Nanobody variants against a DUF1292 domain-containing protein

The target is a DUF1292 domain-containing protein from Bacillales.

Target sequence: MTEFQLGDAQPTTLLRDIYGAEVILTDEQEESVVYTLLAEFALASNNYAVLQSEELKKEDDVLIFRVLIEDGKMELETIEDDDEWDNMFDIYDEMAFAATETDNEA

Starting nanobody sequence, numbered sequentially like the target: EVQLVESGGGVVQPGGSLRLSCAASGFPINLFFMAWYRQAAGIERELIASILSASLIYYVDSVKGRFTISRDNSENTMYLQMNSLRAEDTGLYYCARRSGFSRGYDYWGQGTLVTVSS

Folding the sequences together gives this model.
Amino acid sequence: MTEFQLGDAQPTTLLRDIYGAEVILTDEQEESVVYTLLAEFALASNNYAVLQSEELKKEDDVLIFRVLIEDGKMELETIEDDDEWDNMFDIYDEMAFAATETDNEA
Amino acid sequence: EVQLVESGGGVVQPGGSLRLSCAASGFPINLFFMAWYRQAAGIERELIASILSASLIYYVDSVKGRFTISRDNSENTMYLQMNSLRAEDTGLYYCARRSGFSRGYDYWGQGTLVTVSS
């Protein structure tokens, strides 16, 4: 089991290039939910996206998924391995923290 | 207040069927990533199925083709239809809500027991 660190992650724009700043997911009862795309990054051979709906935003929470792109079509995948999920969330959390830390503390 | 309450567990013979329910309160179930876990005695909980949208449904290989996860948004309830049950499906079944901040899941039900007698 490989653990990754922030320095291993490369920011990407895979979903953003196709969908812009928001992704719409439709449930099995035809109800649609809009998710803000907070981050995308690549690690090793996998791509990841961090999504936040308005309901998740109320709890200051996010969801993380793997991203597959084939011929310009995007597919999200569940991260079924809890260790992988925790590692990817830690990387995102570090990215978000670093983004709120400014260089003006030099 | 967020609560998750499982029901529908029981004793069933191998090859039988059960339908588990997870009633959610305090949040709209269709807006969150939801999962079913099971726990056999002496083993850590295992993710068996999850759902966020029509295109984001996951099943562990051992239950694919036998179990179906679904939701009824109007009843704010998630279901797990379990067919062709086997002895190894015996365990305590939990529903859970996914969260990044809780390192996986922030709310769990109390569990409902499924016993498949052989």

All structures and binding outcomes described here are computed, not measured.

The first candidate carries L31D and L56Y, and it is predicted to bind the target worse than the starting sequence. In CDR1, D31 keeps leucine's contacts with target V33 and E55 and adds hydrogen bonds to target Y35 and S53. In CDR2, Y56 reaches target L25 and T78, but binder Y58 loses target T78 and binder L47 loses target E80. The larger ring may disturb its neighbours.

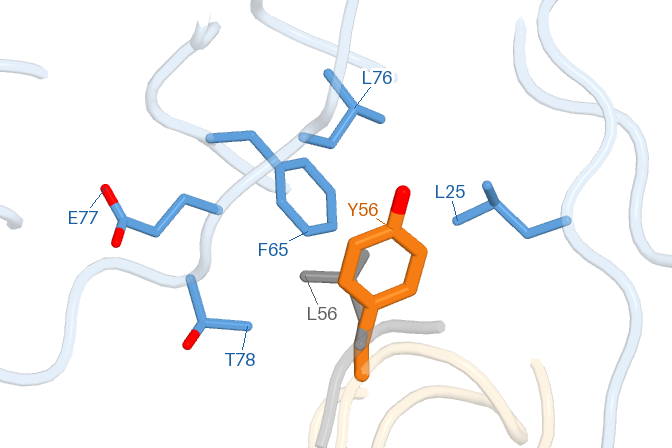
L56Y, with the old side chain gray, the new one orange, and target L25, F65, L76 and T78 blue. In every panel, a dashed line is a polar contact in that particular model; a bond that most other predictions lack is treated as absent in the text.

For F33N with L56V, the predicted verdict is stabilizing for binding. In CDR1, N33 largely gives up phenylalanine's packing against target L63, F65 and T78. V56 keeps target F65 and L76 and trades E77 for L25, a nonpolar setting that plausibly suits valine, although this pair does not isolate either change. The candidate becomes the parent sequence, on which further changes are made and judged.

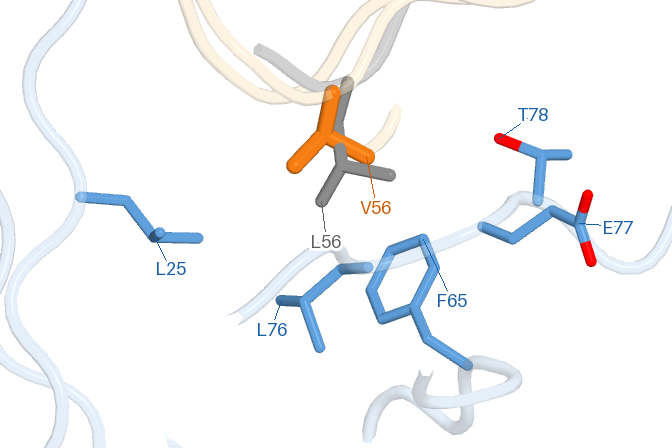
L56V beside target L25, F65, L76 and E77.

The binder is changed by L52I and G100L, and predicted binding is impaired. In CDR2, I52 retains target L63 and F65 but loses L25 and Y35, perhaps because its branching fits this hydrophobic patch poorly. In CDR3, L100 adds contacts with target V62, F89 and Y92, yet the pair is dropped.

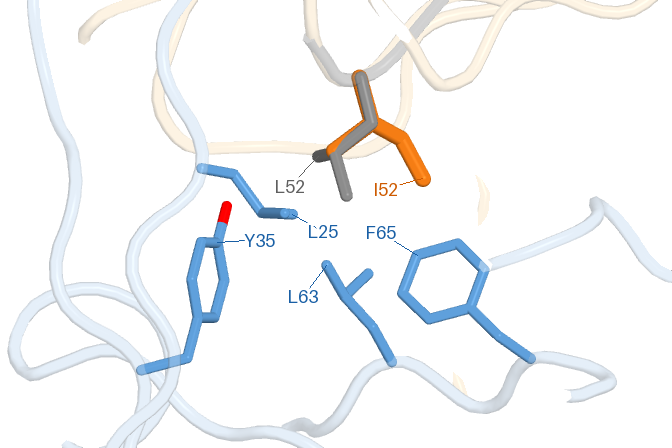
L52I beside target L25, Y35, L63 and F65.

The R98F and G100E candidate is expected to bind far worse. In CDR3, F98 still meets target W85 but cannot form arginine's salt bridge to target D82 or hydrogen bond to the I79 backbone. E100 gains packing and a hydrogen bond to target W85. Removing a positive charge while adding a negative one probably suits this acidic surface badly.

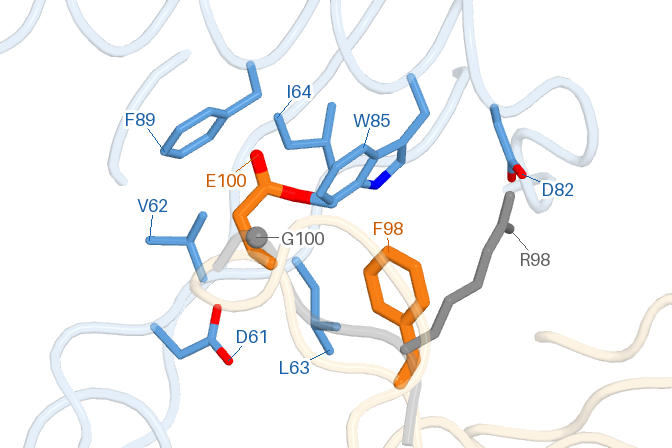
R98F and G100E near target D61, D82, W85 and F89.

For F101R with Y105P, both in CDR3, the predicted verdict is neutral. R101 keeps phenylalanine's contacts with target D60 and D61 and adds hydrogen bonds to the backbone of target E59 and D60. Binder position 105 makes no lasting contact before or after. The added bonds bring no net benefit, and the parent sequence stands.

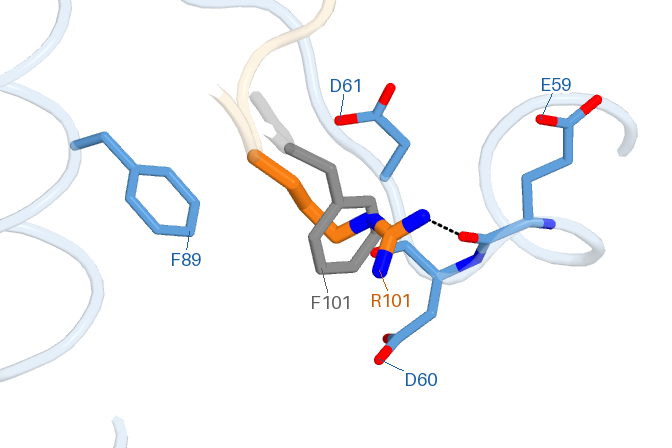
F101R near target E59, D60, D61 and F89.

The binder is changed by F101R and Y105A, and what follows is enhanced predicted binding. R101 again bonds to the backbone of target E59 and D60, a stretch whose acidity should favor arginine, and also rests against target F89. Only alanine in place of proline separates this candidate from the previous one. Neither engages the target, so the difference may lie in loop conformation. This becomes the parent sequence.

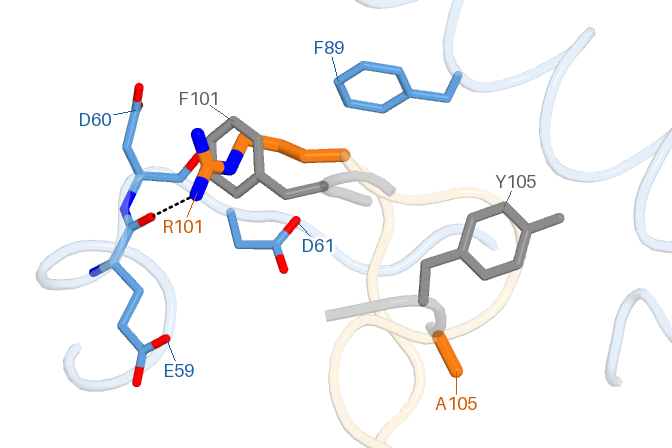
F101R and Y105A with target E59, D60, D61 and F89.

With R98M and R103K, the nanobody is predicted to bind worse. M98 loses arginine's hold on target I79, D82 and W85. Further along CDR3, K103 keeps a salt bridge to target D86 but lets go of D82 and D83. Both changes plausibly loosen the grip on this acidic helix.

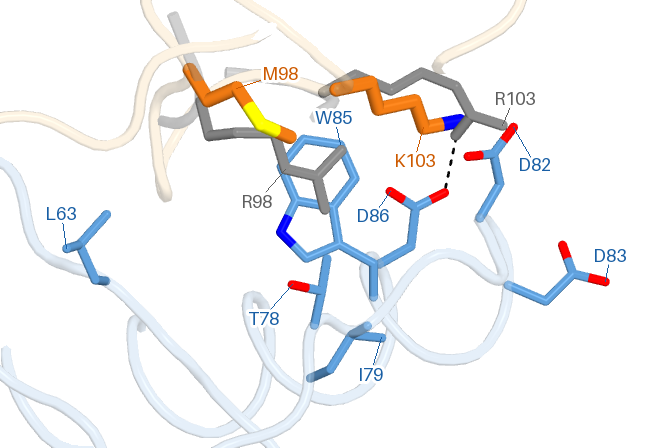
R98M and R103K near target I79, D82, D83, W85 and D86.

The CDR3 pair G100I and S102I is computed to destabilize binding. I100 lies against target V62, I64, W85 and F89, but glycine's backbone hydrogen bond with V62 disappears, as does the bond from binder R101 to target D61. Binder position 102 only grazes the target either way. The loop may need glycine's flexibility more than extra packing.

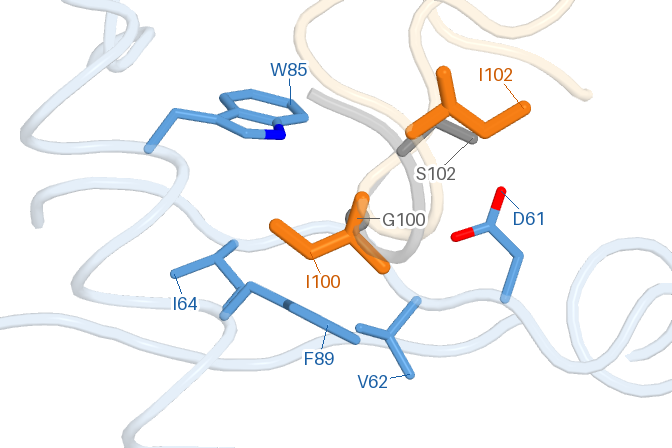
G100I and S102I near target D61, V62, I64, W85 and F89.

The binder is changed by G104L alone, and predicted binding suffers. This CDR3 glycine only brushes target D82, W85 and D86. Leucine settles against D82 while binder R103 loses its contact there, suggesting that a nonpolar group displaces a better partner for the carboxylate.

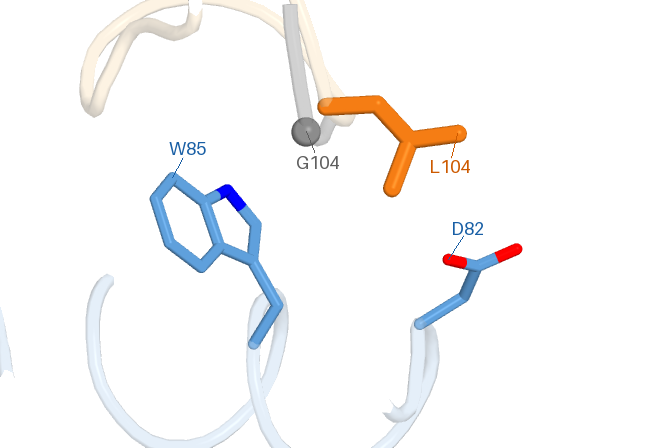
G104L beside target D82 and W85.

The S53N and S99D candidate is predicted to bind far worse. In CDR2, positions 52 and 53 lose target L25, and A54 loses its backbone pairing with target T26. In CDR3, D99 gives up serine's hydrogen bonds to target D61 and W85 and puts a negative charge near target E59 and D61, where repulsion is likely. Either change could be responsible.

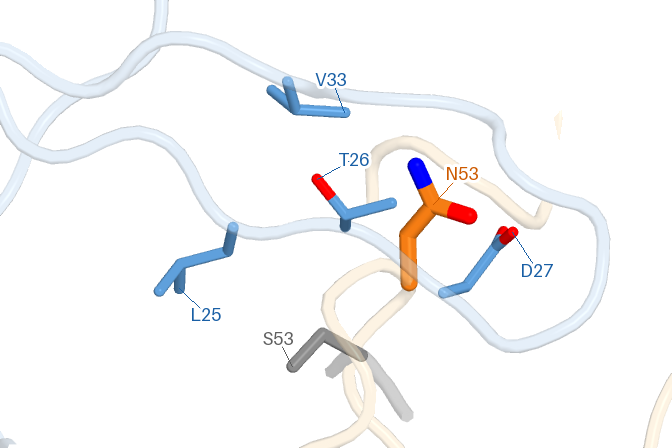
S53N near target L25, T26, D27 and V33.

For L31M with L52Y, the computed verdict is strongly destabilizing for binding. M31 retains target V33 and E55 and adds a backbone hydrogen bond to target S53, while Y52 meets the same hydrophobic patch as leucine. The contacts do not explain the loss, though the ring may fit awkwardly.

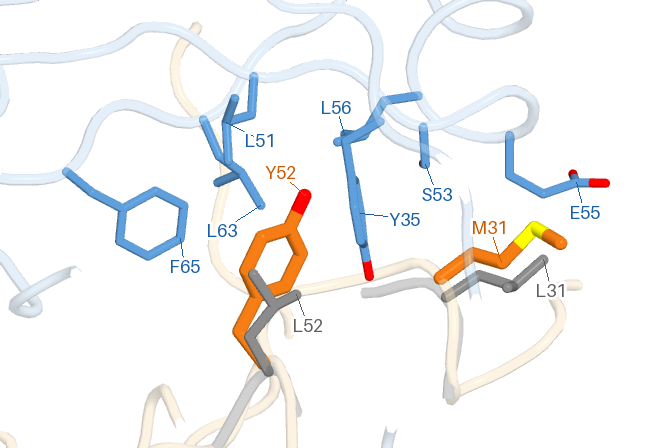
L31M and L52Y near target Y35, S53, E55, L63 and F65.

The binder is changed by N30G, with no net effect on predicted binding. Glycine removes a CDR1 hydrogen bond to target E31 and only skims target V33, so that bond appears dispensable. The parent sequence keeps N30.

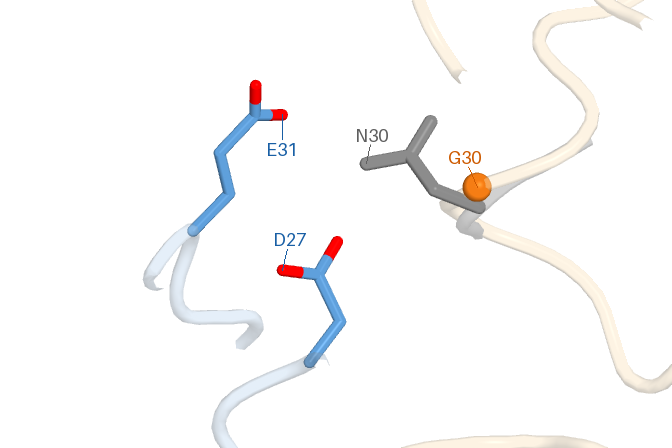
N30G near target D27 and E31.

With R101G and R103G, the nanobody is expected to bind worse. G101 loses the hydrogen bonds to target E59, D60 and D61, and G103 exchanges salt bridges to target D83 and D86 for a backbone hydrogen bond to D86. Lost positive charge and a floppier loop may both contribute.

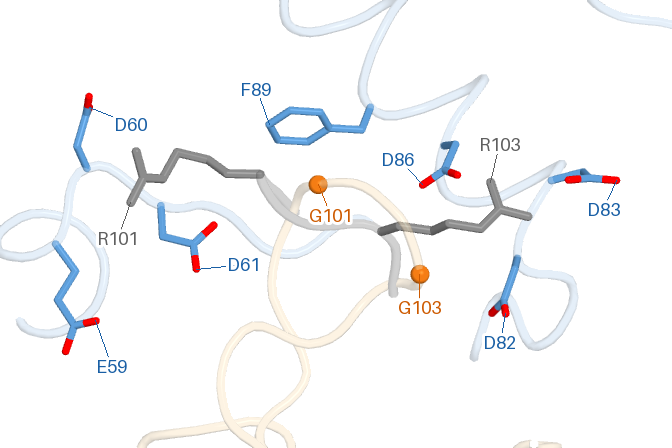
R101G and R103G near target E59, D60, D61, D83 and D86.

For N30K with S99I, the predicted verdict is a large destabilization of binding. K30 turns the hydrogen bond with target E31 into a salt bridge. I99 touches target L56 and D61 but forfeits serine's hydrogen bonds, and binder G100 also loses its bond to D61. Since position 30 tolerates glycine, S99I seems the likelier cause, though it is not isolated.

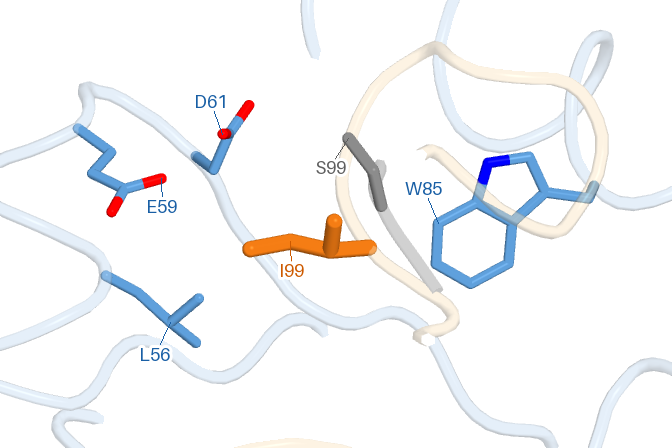
S99I near target L56, E59, D61 and W85.

The binder is changed by N33F, and predicted binding is enhanced. Asparagine contacts only target L63, whereas the restored phenylalanine spans L63, F65, T78 and W85, a largely nonpolar surface suited to a ring. Binder Y37 also gains a hydrogen bond to target D82. This suggests that L56V drove the earlier gain despite F33N. The candidate becomes the parent sequence.

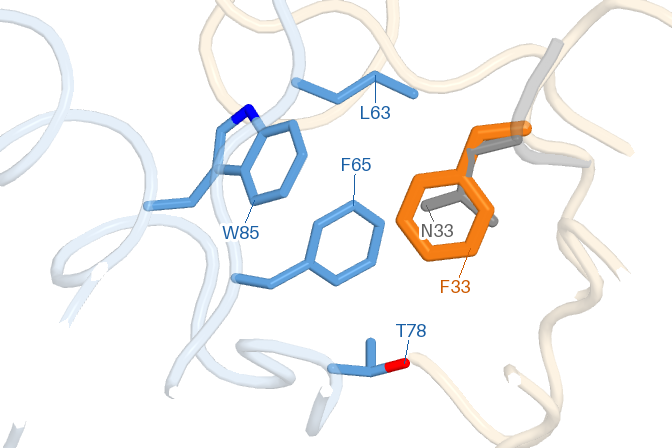
N33F beside target L63, F65, T78 and W85.

The L52F and R103Y candidate is predicted to bind far worse. F52 keeps leucine's partners, but binder S53 loses target L25 and binder A54 loses target T26 and D27, as though the ring pushes CDR2 off that strand. Y103 replaces the salt bridge to target D83 with a hydrogen bond, which may add to the cost.

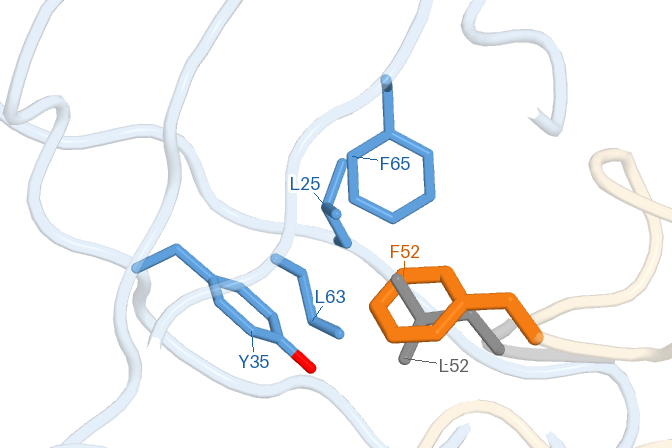
L52F beside target L25, Y35, L63 and F65.

Together, S99A and G100F are computed to destabilize binding. A99 loses serine's hydrogen bonds to target D61 and W85. F100 spreads over target V62, I64, W85, M88 and F89, but its backbone bond with V62 is gone, and binder R98 releases target I79 and D82. Hydrophobic packing apparently does not compensate for this polar network.

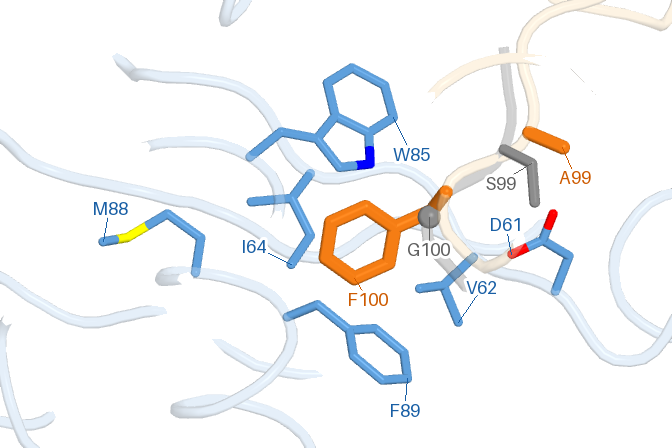
S99A and G100F near target D61, V62, W85, M88 and F89.

The binder is changed by R98S and S99R, and what follows is a large predicted impairment of binding. S98 makes none of arginine's contacts with target I79, D82 and W85, and binder F33, Y37 and L47 also lose contacts. R99 forms a salt bridge with target D61, but shifting the charge by one position seems no substitute for R98.

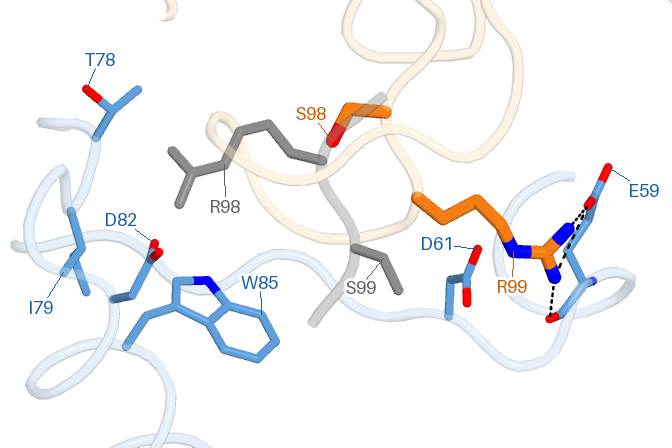
R98S and S99R near target D61, I79, D82 and W85.

The best design overall is the N33F candidate, which differs from the start by L56V, F101R and Y105A. It is predicted to bind far better than the starting sequence, and its interface is modelled with confidence.

Final sequence: EVQLVESGGGVVQPGGSLRLSCAASGFPINLFFMAWYRQAAGIERELIASILSASVIYYVDSVKGRFTISRDNSENTMYLQMNSLRAEDTGLYYCARRSGRSRGADYWGQGTLVTVSS

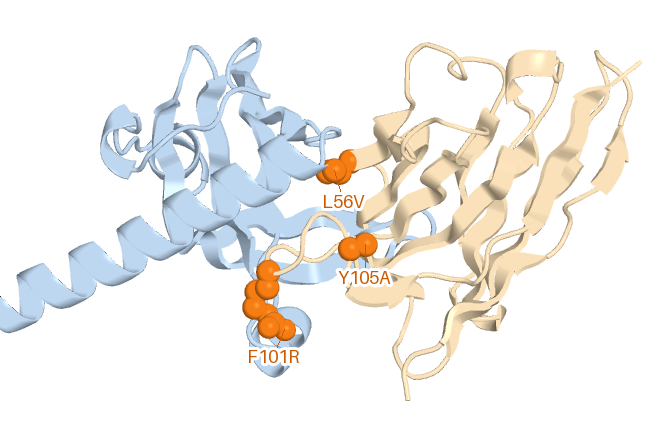
The final complex, with the target pale blue, the binder pale orange, and the L56V, F101R and Y105A side chains as orange spheres.

The predictions favor a binder that covers the target's hydrophobic strands with well-fitted nonpolar side chains: an aromatic ring at binder position 33, leucine at 52 and a compact valine at 56, with the A54 backbone paired to target T26. Against the acidic loop and helix, they favor arginines at binder positions 98, 101 and 103, a small hydrogen-bonding serine at 99, and glycines at 100 and 104. Alanine is preferred to proline at 105, and position 30 tolerates glycine.

Although most changes come in pairs, the predictions argue against aromatic rings at binder position 52, bulk at 100 or 104, negative charge at 99 or 100, and replacing R98. Extra packing tends to be disfavored when it comes at the expense of salt bridges or backbone hydrogen bonds.